Review of a minibinder against a methyl-accepting chemotaxis protein

The target is a methyl-accepting chemotaxis protein from Peribacillus psychrosaccharolyticus.

Target sequence: MDLQQGMNQQLQDIAGHIGHLSAEGGLISNSMIELKQKHQYNDGNITEIATAIEQVSATFQEISAHVEHVSQKSEHLYALQNK

Starting binder sequence: LKEELELIAKTIKLAEDNAKRITEIIAKLEDQAARVSKEPNSSKKVASIKSTIATQKKNRAKFIRMAELLKKVYKLFEKIYIAELHN

Computed backbone of the complex, before any changes:
């Protein structure tokens, strides 16, 4: 009842923020690619940094998939409880 | 709902781990900037490295905020799960 309405409103706000951060995650990935290109003539330190950045991006994609699943579950629960 | 709570908890850890990885990346970039600053005609290279550091600090903040938001979602799902168990 009141708890459900508060949860649904907060979950909608959180889902919106997470969607926004997911879009900015694409910018993070592009930023990492540009860094690798600008510093590619350097030694192994630059390659190590670029590899770590790509791992961060891959993990972020996993995070985004999990968040989408949770958001869909929240929407489904909300729909079942409303007329 | 228990399965979603476990997924959220795993996702919080992933976001916090990414923030830690970015902290390590920033440390390496700061070391690189210090080394490059000792070279002649290095000001453009140093400025580019510092710009990258600033971007990584913003990315780290985004992962920290994501973890905080996920913790709020966790608590809300947890309240619903507990309510179902009690009545």
């Amino acid at each position: 009842m009141d708890l459900q309405q508060g949860m649904n409103q907060q979950l909608q706000d959180i889902a919106g923020h997470i969607g926004h951060l997911s879009a900015e995650g694409g910018l993070i990935s592009n930023s990492m690619i540009e860094l690798k290109q600008k510093h590619q003539y350097n030694d192994g330190n630059i390659t190590e940094i670029a590899t770590a950045i790509e791992q961060v991006s891959a993990t972020f994609q996993e995070i985004s998939a999990h968040v989408e699943h949770v958001s869909q579950k929240s929407e489904h629960l909300y729909a079942l409880q409303n007329k | 709902l228990k399965e979603e709570l476990e997924l959220i908890a795993k996702t919080i850890k992933l976001a916090e781990d990414n923030a830690k990885r970015i902290t390590e990346i920033i440390a390496k970039l700061e070391d690189q900037a210090a080394r490059v600053s000792k070279e002649p005609n290095s000001s453009k290279k140093v400025a580019s490295i510092k710009s990258t550091i600033a971007t990584q600090k913003k990315n780290r903040a985004k992962f920290i905020r994501m973890a905080e938001l996920l913790k709020k979602v966790y608590k809300l799902f947890e309240k619903i799960y507990i309510a179902e168990l009690h009545n």

All structures and changes in binding described here are predictions of a computational model, not experimental observations.

Step 1. Two binder replacements come together: T to I at position 11 in the first helix, and L to I at position 69 in the second. T11 rests against target I63 and H66 and hydrogen-bonds to the histidine, while L69 touches target I14. Predicted affinity falls, and the starting design remains the baseline. The variant cannot be placed on the target with confidence, so its contacts are unknown. Isoleucine lacks the hydroxyl that bonds to H66, which may matter, but either replacement could be responsible.

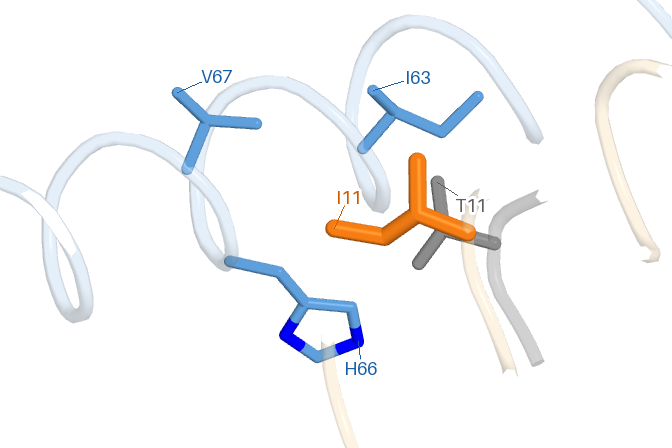
T to I at binder position 11 beside target I63, H66 and V67, with the old side chain gray, the new one orange and target residues blue. Only one of the repeated predictions is pictured each time, with dashes for its possible hydrogen bonds; a bond that most other predictions lack is treated as absent in the text.

Step 2. The replacement is K to F at position 10, where the lysine forms a salt bridge with target E62 and lies against target H66. Predicted affinity is about the same, and the baseline keeps K10. Phenylalanine retains the H66 contact and gives up the salt bridge. Either that charge pair contributes little, or the ring's packing makes up for it.

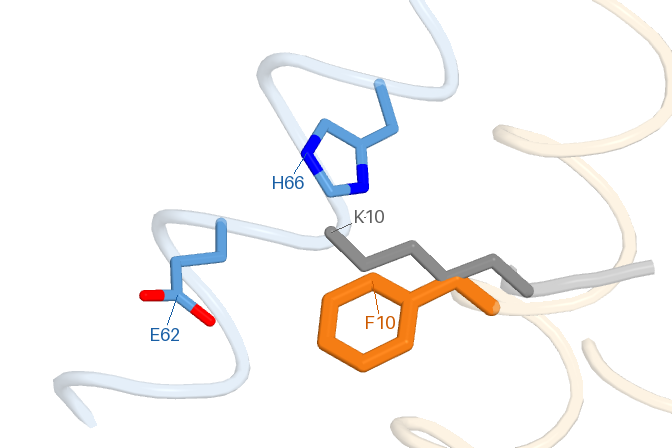
K to F at binder position 10, with target E62 and H66.

Step 3. In the second helix, V to Y at position 73 changes a residue that touches target L11. The variant is predicted to bind far more weakly and is dropped. No reliable arrangement of the complex emerges. A plausible reading is that a large ring with a polar tip cannot fit the space a compact valine occupies.

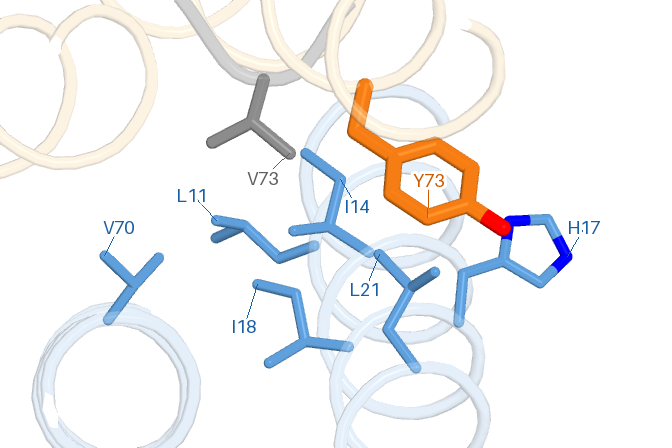
V to Y at binder position 73, among target L11, I14, H17, I18, L21 and V70.

Step 4. T to A at position 11, made alone, shortens the side chain that contacts target I63 and hydrogen-bonds to target H66. The calculation disfavors it, so T11 stays. Again the model cannot settle on how the binder sits. Neither alanine nor isoleucine can reproduce the threonine's hydrogen bond, which suggests that the hydroxyl matters, although alanine also offers less surface for packing.

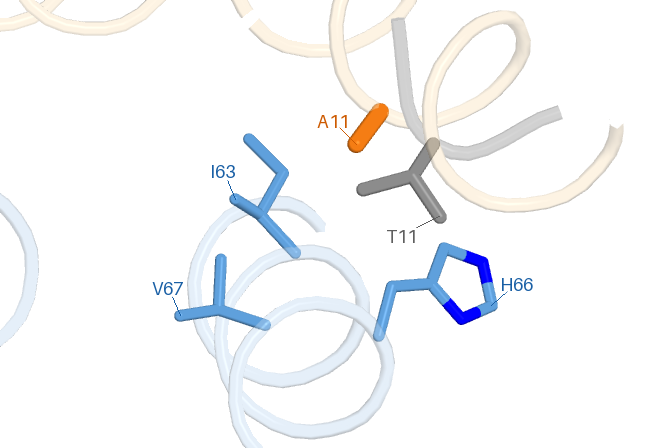
T to A at binder position 11, with target I63, H66 and V67.

Step 5. The replacement is N to I at position 18. This first-helix asparagine hydrogen-bonds to the backbone of target V56 and touches both V56 and T59. Predicted affinity holds roughly level, and the baseline is unchanged. The binder shifts, however: I18 meets target A52 and I53, binder E4 moves from target K73 to H66, and binder L7 moves from target H66 and H69 to T59 and E62. The asparagine may therefore help set where the binder lies along the target.

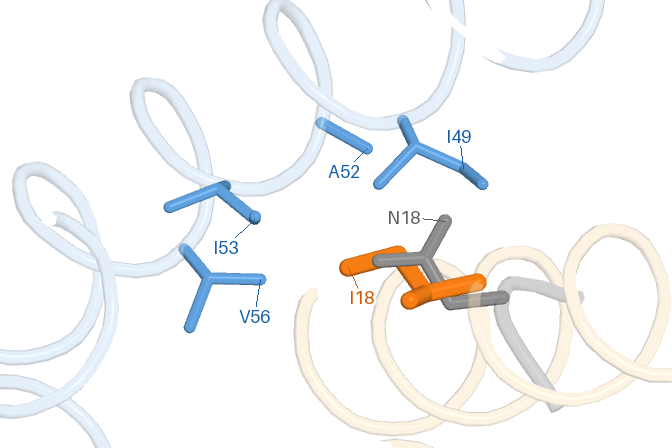
N to I at binder position 18, with the old binder laid onto the new pose beside target I49, A52, I53 and V56.

Step 6. K to R at position 62 exchanges one positive side chain for another in the second helix, where the lysine touches target L21. Predicted affinity rises sharply, and this design becomes the baseline. The arginine lies against target L27 and I28 instead. Since the charge is unchanged, the gain probably comes from its longer reach and broad, flat end, which may cover this hydrophobic patch better.

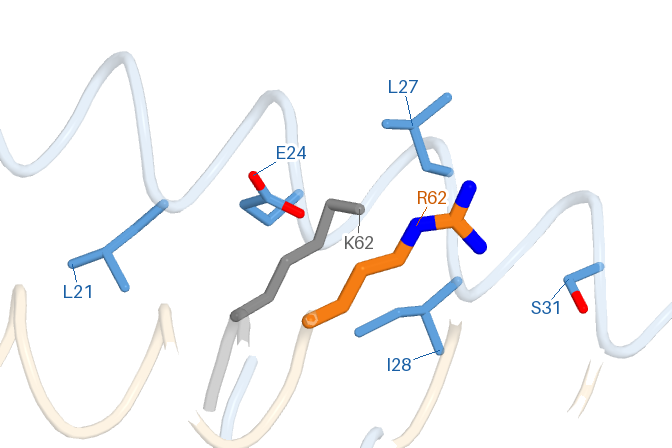
K to R at binder position 62, with target L21, E24, L27, I28 and S31.

Step 7. On the same helix, T to L at position 55 alters a residue that contacts target L35 in the current baseline. The variant outperforms in silico, and L55 is carried forward. Leucine spreads across target S31, E34 and L35. Nearby, binder R62 gains a hydrogen bond to target S31, and binder M66 reaches target I28. The longer side chain likely seats this helix more closely, and leucine's greater preference for helices may also help.

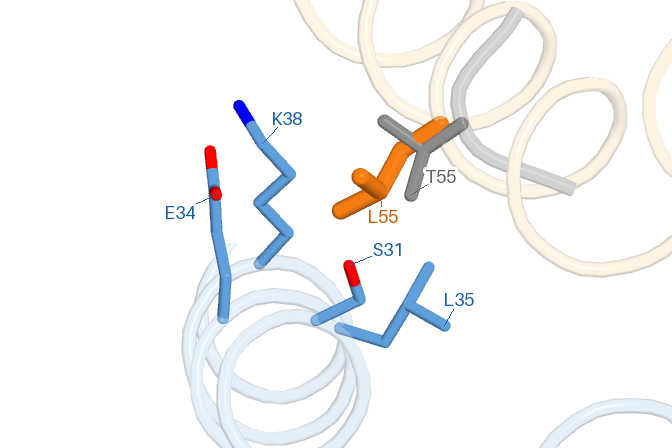
T to L at binder position 55, with target S31, E34, L35 and K38.

Step 8. F to Y at position 63 adds a hydroxyl to a second-helix ring surrounded by target I28, V56, F60 and I63. Predicted affinity is lower, and F63 is retained. Tyrosine touches the same residues, but binder M66 trades target I28 for E24, and binder Q32 loses target I46. The likely cost is that of placing a polar group among hydrocarbon side chains that cannot hydrogen-bond to it.

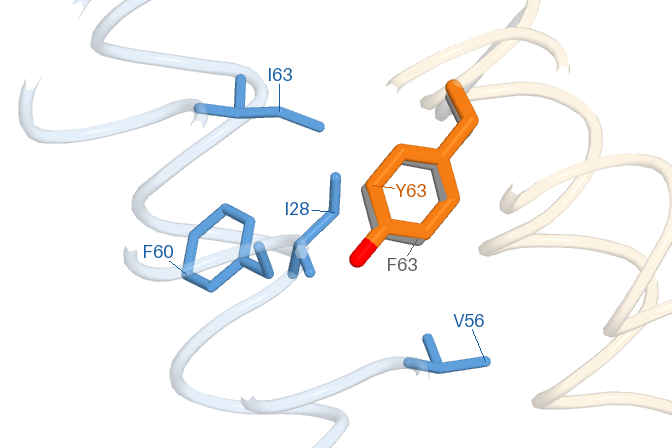
F to Y at binder position 63, among target I28, V56, F60 and I63.

Step 9. Q to E at position 56 puts a negative charge on a second-helix residue that rests on target L35. This design is predicted to bind more tightly and takes over as the baseline. Glutamate keeps the L35 contact and adds a hydrogen bond to target H39. Binder L29, T52 and N59 also pick up target H39, K38 and L35, respectively. A carboxylate is a strong acceptor for a histidine NH, and that pairing may draw the surrounding surfaces together.

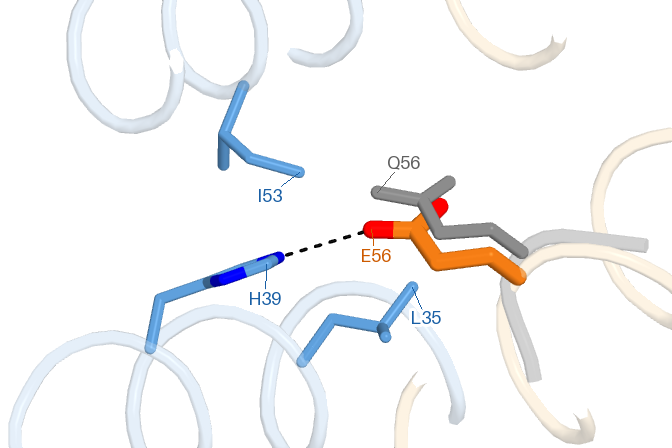
Q to E at binder position 56, with target L35, H39 and I53.

Step 10. K to D at position 72 reverses the charge of a second-helix residue lying against target H17. The calculation shows no clear preference, so the lysine stays. Aspartate still touches H17, which suggests that this contact depends little on charge or side-chain length.

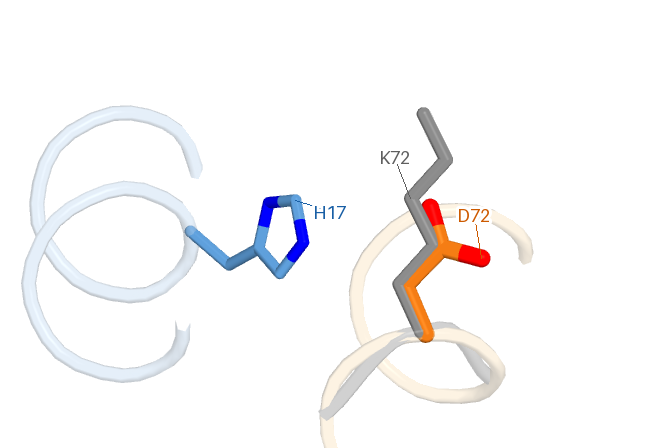
K to D at binder position 72, beside target H17.

Step 11. F to V at position 63 removes the ring that sits among target I28, V56, F60 and I63. The variant underperforms in silico and is set aside. Valine only grazes I28. Binder N59 and M66 find new contacts, but the hydrogen bond from binder E56 to target H39 disappears, as do the contacts of binder L29 with H39 and binder T52 with target K38. Taken with the tyrosine result, this suggests that the pocket needs a side chain both large and nonpolar.

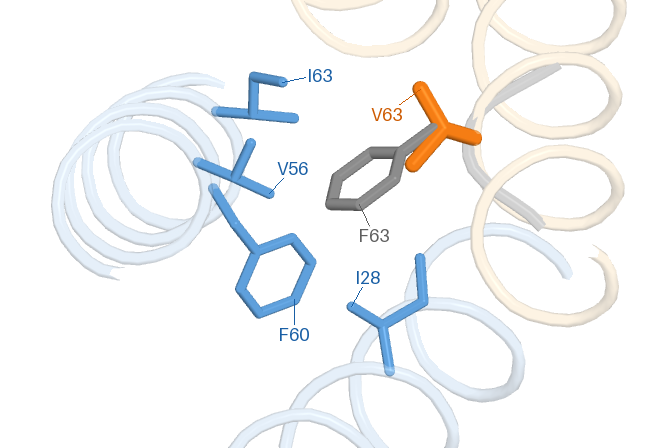
F to V at binder position 63, among target I28, V56, F60 and I63.

Step 12. Farther along the second helix, the replacement is L to F at position 76, where leucine contacts target Q10, D13 and I14. Predicted affinity falls, leaving the baseline as it is. The ring keeps D13 and I14 but exchanges Q10 for target H17, and binder I80 also loses Q10. The bulkier, stiffer side chain may hold this end of the helix away from the target.

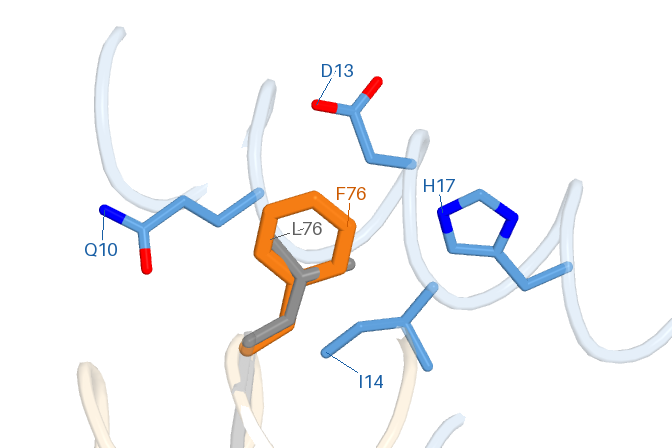
L to F at binder position 76, with target Q10, D13, I14 and H17.

Step 13. I to F at position 25 enlarges a first-helix residue that sits against target A52 and I53. The design is predicted to bind more weakly, and I25 remains. Phenylalanine touches only A52, while binder K28 loses target I49 and binder L29 loses target H39 and I49. The ring probably props the helices apart where isoleucine lets them close.

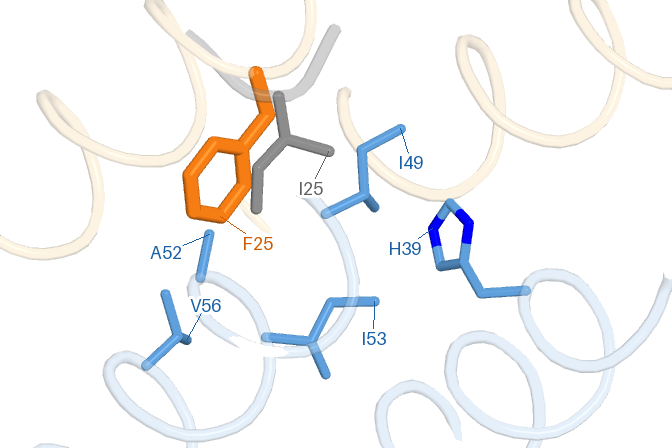
I to F at binder position 25, with target H39, I49, A52, I53 and V56.

Step 14. L to E at position 76 returns to the leucine that touches target Q10, D13 and I14. Predicted affinity is essentially unchanged, and the replacement is not kept. Glutamate lies against D13 and I14, even though this brings its negative charge near that of D13. The site may be exposed enough for water to soften the repulsion, so that a flexible, charged chain is accommodated more easily than a bulky ring.

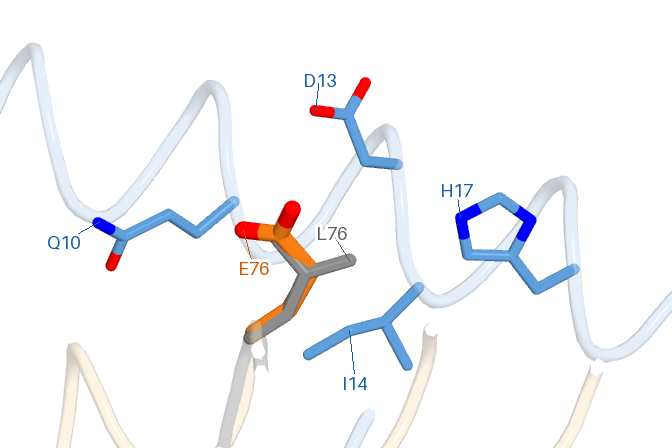
L to E at binder position 76, with target Q10, D13, I14 and H17.

Step 15. Next door, F to I at position 77 takes away a ring that contacts target I14, V70 and S74. The two designs perform about equally in silico, so F77 stays. Isoleucine merely brushes I14 and V70. The contacts do not explain why the lost packing costs so little.

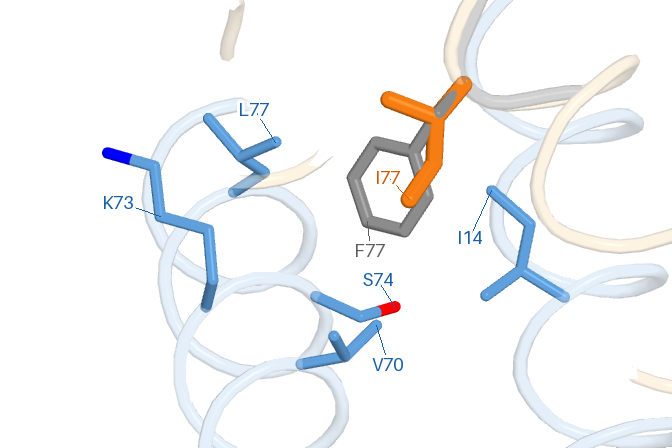
F to I at binder position 77, with target I14, V70, K73, S74 and L77.

Step 16. Each helix receives a replacement: K to N at position 28 and N to Q at position 59. K28 touches target E48 and I49 and forms a salt bridge with E48, while N59 touches target L35. The pair is favored by the calculation, and both enter the baseline. N28 keeps only I49. Q59 keeps L35, reaches target I28 and hydrogen-bonds to its backbone. Binder T52 gains target H39, whereas binder L1 and I22 lose target K73 and V56, respectively. Glutamine's extra methylene plausibly brings its amide within bonding range, but neither replacement is tested alone, so the credit cannot be divided.

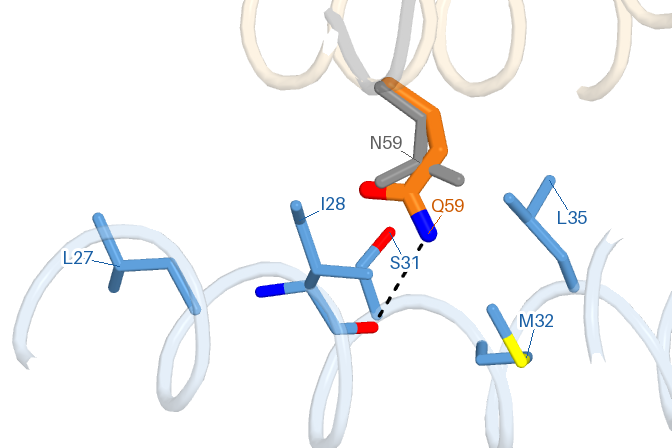
N to Q at binder position 59, with target L27, I28, S31, M32 and L35.

Step 17. I to Y at position 49 changes a residue early in the second helix that makes only glancing contact with target N42. Predicted affinity stays about level, and the baseline keeps its isoleucine. Tyrosine does settle against N42, but packing on a polar residue at the rim of the interface probably adds little.

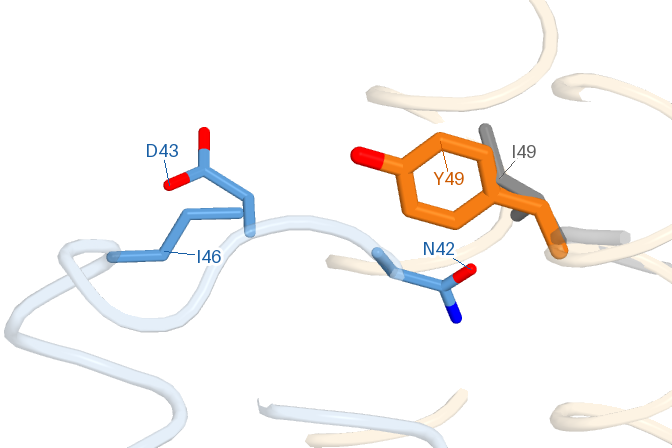
I to Y at binder position 49, with target N42, D43 and I46.

Step 18. Near the binder's C terminus, the replacement is E to F at position 84, where glutamate has no consistent contact with the target. The calculation is indifferent, and E84 is retained. Phenylalanine finds no lasting partner either, so the position appears to lie outside the binding surface.

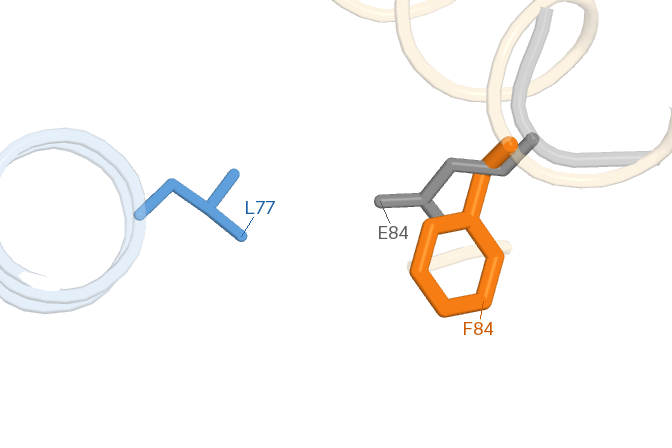
E to F at binder position 84, with target L77.

Step 19. E to M at position 4 alters a residue early in the first helix that hydrogen-bonds to target H69 and touches target K73. Predicted affinity is much the same, and the baseline stands. Methionine loses the hydrogen bond but lies along target H69, V70 and K73. Broader nonpolar contact seems roughly to offset the lost polar one.

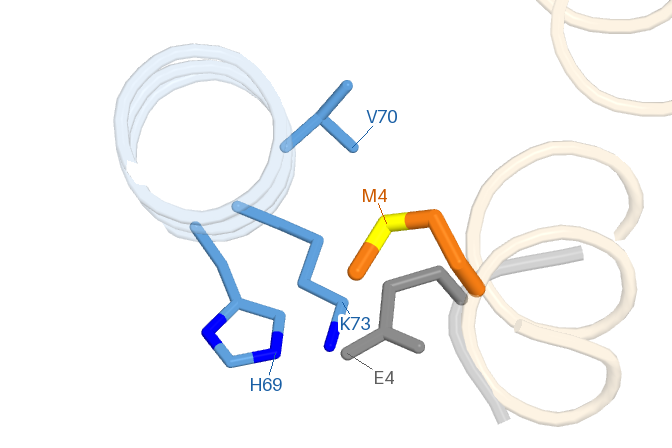
E to M at binder position 4, with target H69, V70 and K73.

The best design overall is the baseline from step 16, whose predicted affinity is far higher than that of the start and whose interface is modelled with confidence. It carries K to N at position 28, T to L at position 55, Q to E at position 56, N to Q at position 59 and K to R at position 62.

Final binder sequence: LKEELELIAKTIKLAEDNAKRITEIIANLEDQAARVSKEPNSSKKVASIKSTIALEKKQRARFIRMAELLKKVYKLFEKIYIAELHN

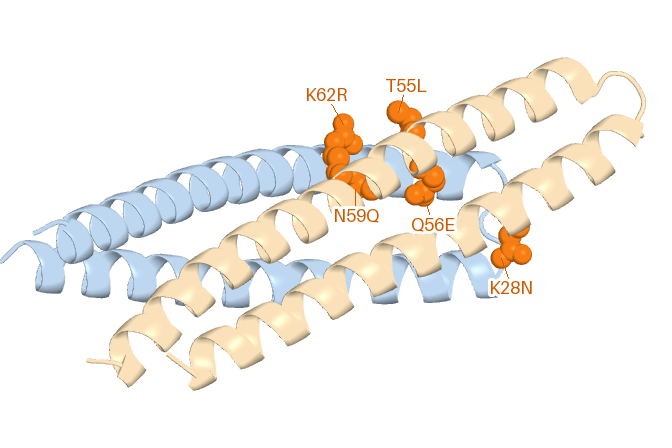
The whole final complex, with the target pale blue, the binder pale orange and the side chains that differ from the start as orange spheres.

Against this largely helical target, the predictions favor a binder whose two helices combine closely fitted nonpolar side chains with well-placed hydrogen bonds. The gains cluster where the second helix meets target L27 through H39. There the calculation prefers arginine at binder position 62, the largest single improvement, lying over target L27 and I28 and bonding to S31. It also prefers leucine at 55 against target L35 and glutamate at 56 for target H39. Glutamine at 59, which reaches the backbone of target I28, is supported only in combination with asparagine at 28.

The predictions also favor keeping several original binder residues: phenylalanine at 63 to fill the pocket of target I28, V56, F60 and I63, threonine at 11 to bond with target H66, and aliphatic side chains at 25 and 73. Asparagine at 18 appears to influence the binder's alignment more than its predicted affinity, and position 76 accepts either leucine or glutamate.

The replacements to avoid, by the same calculation, are tyrosine at binder position 73 above all, phenylalanine at 25 or 76, a smaller or hydroxyl-bearing side chain at 63, and loss of the threonine at 11. Positions 4, 10, 49, 72, 77 and 84 each tolerate the one replacement tried without a predicted gain, so an added contact or a lost salt bridge is not by itself a reliable guide to the computed outcome.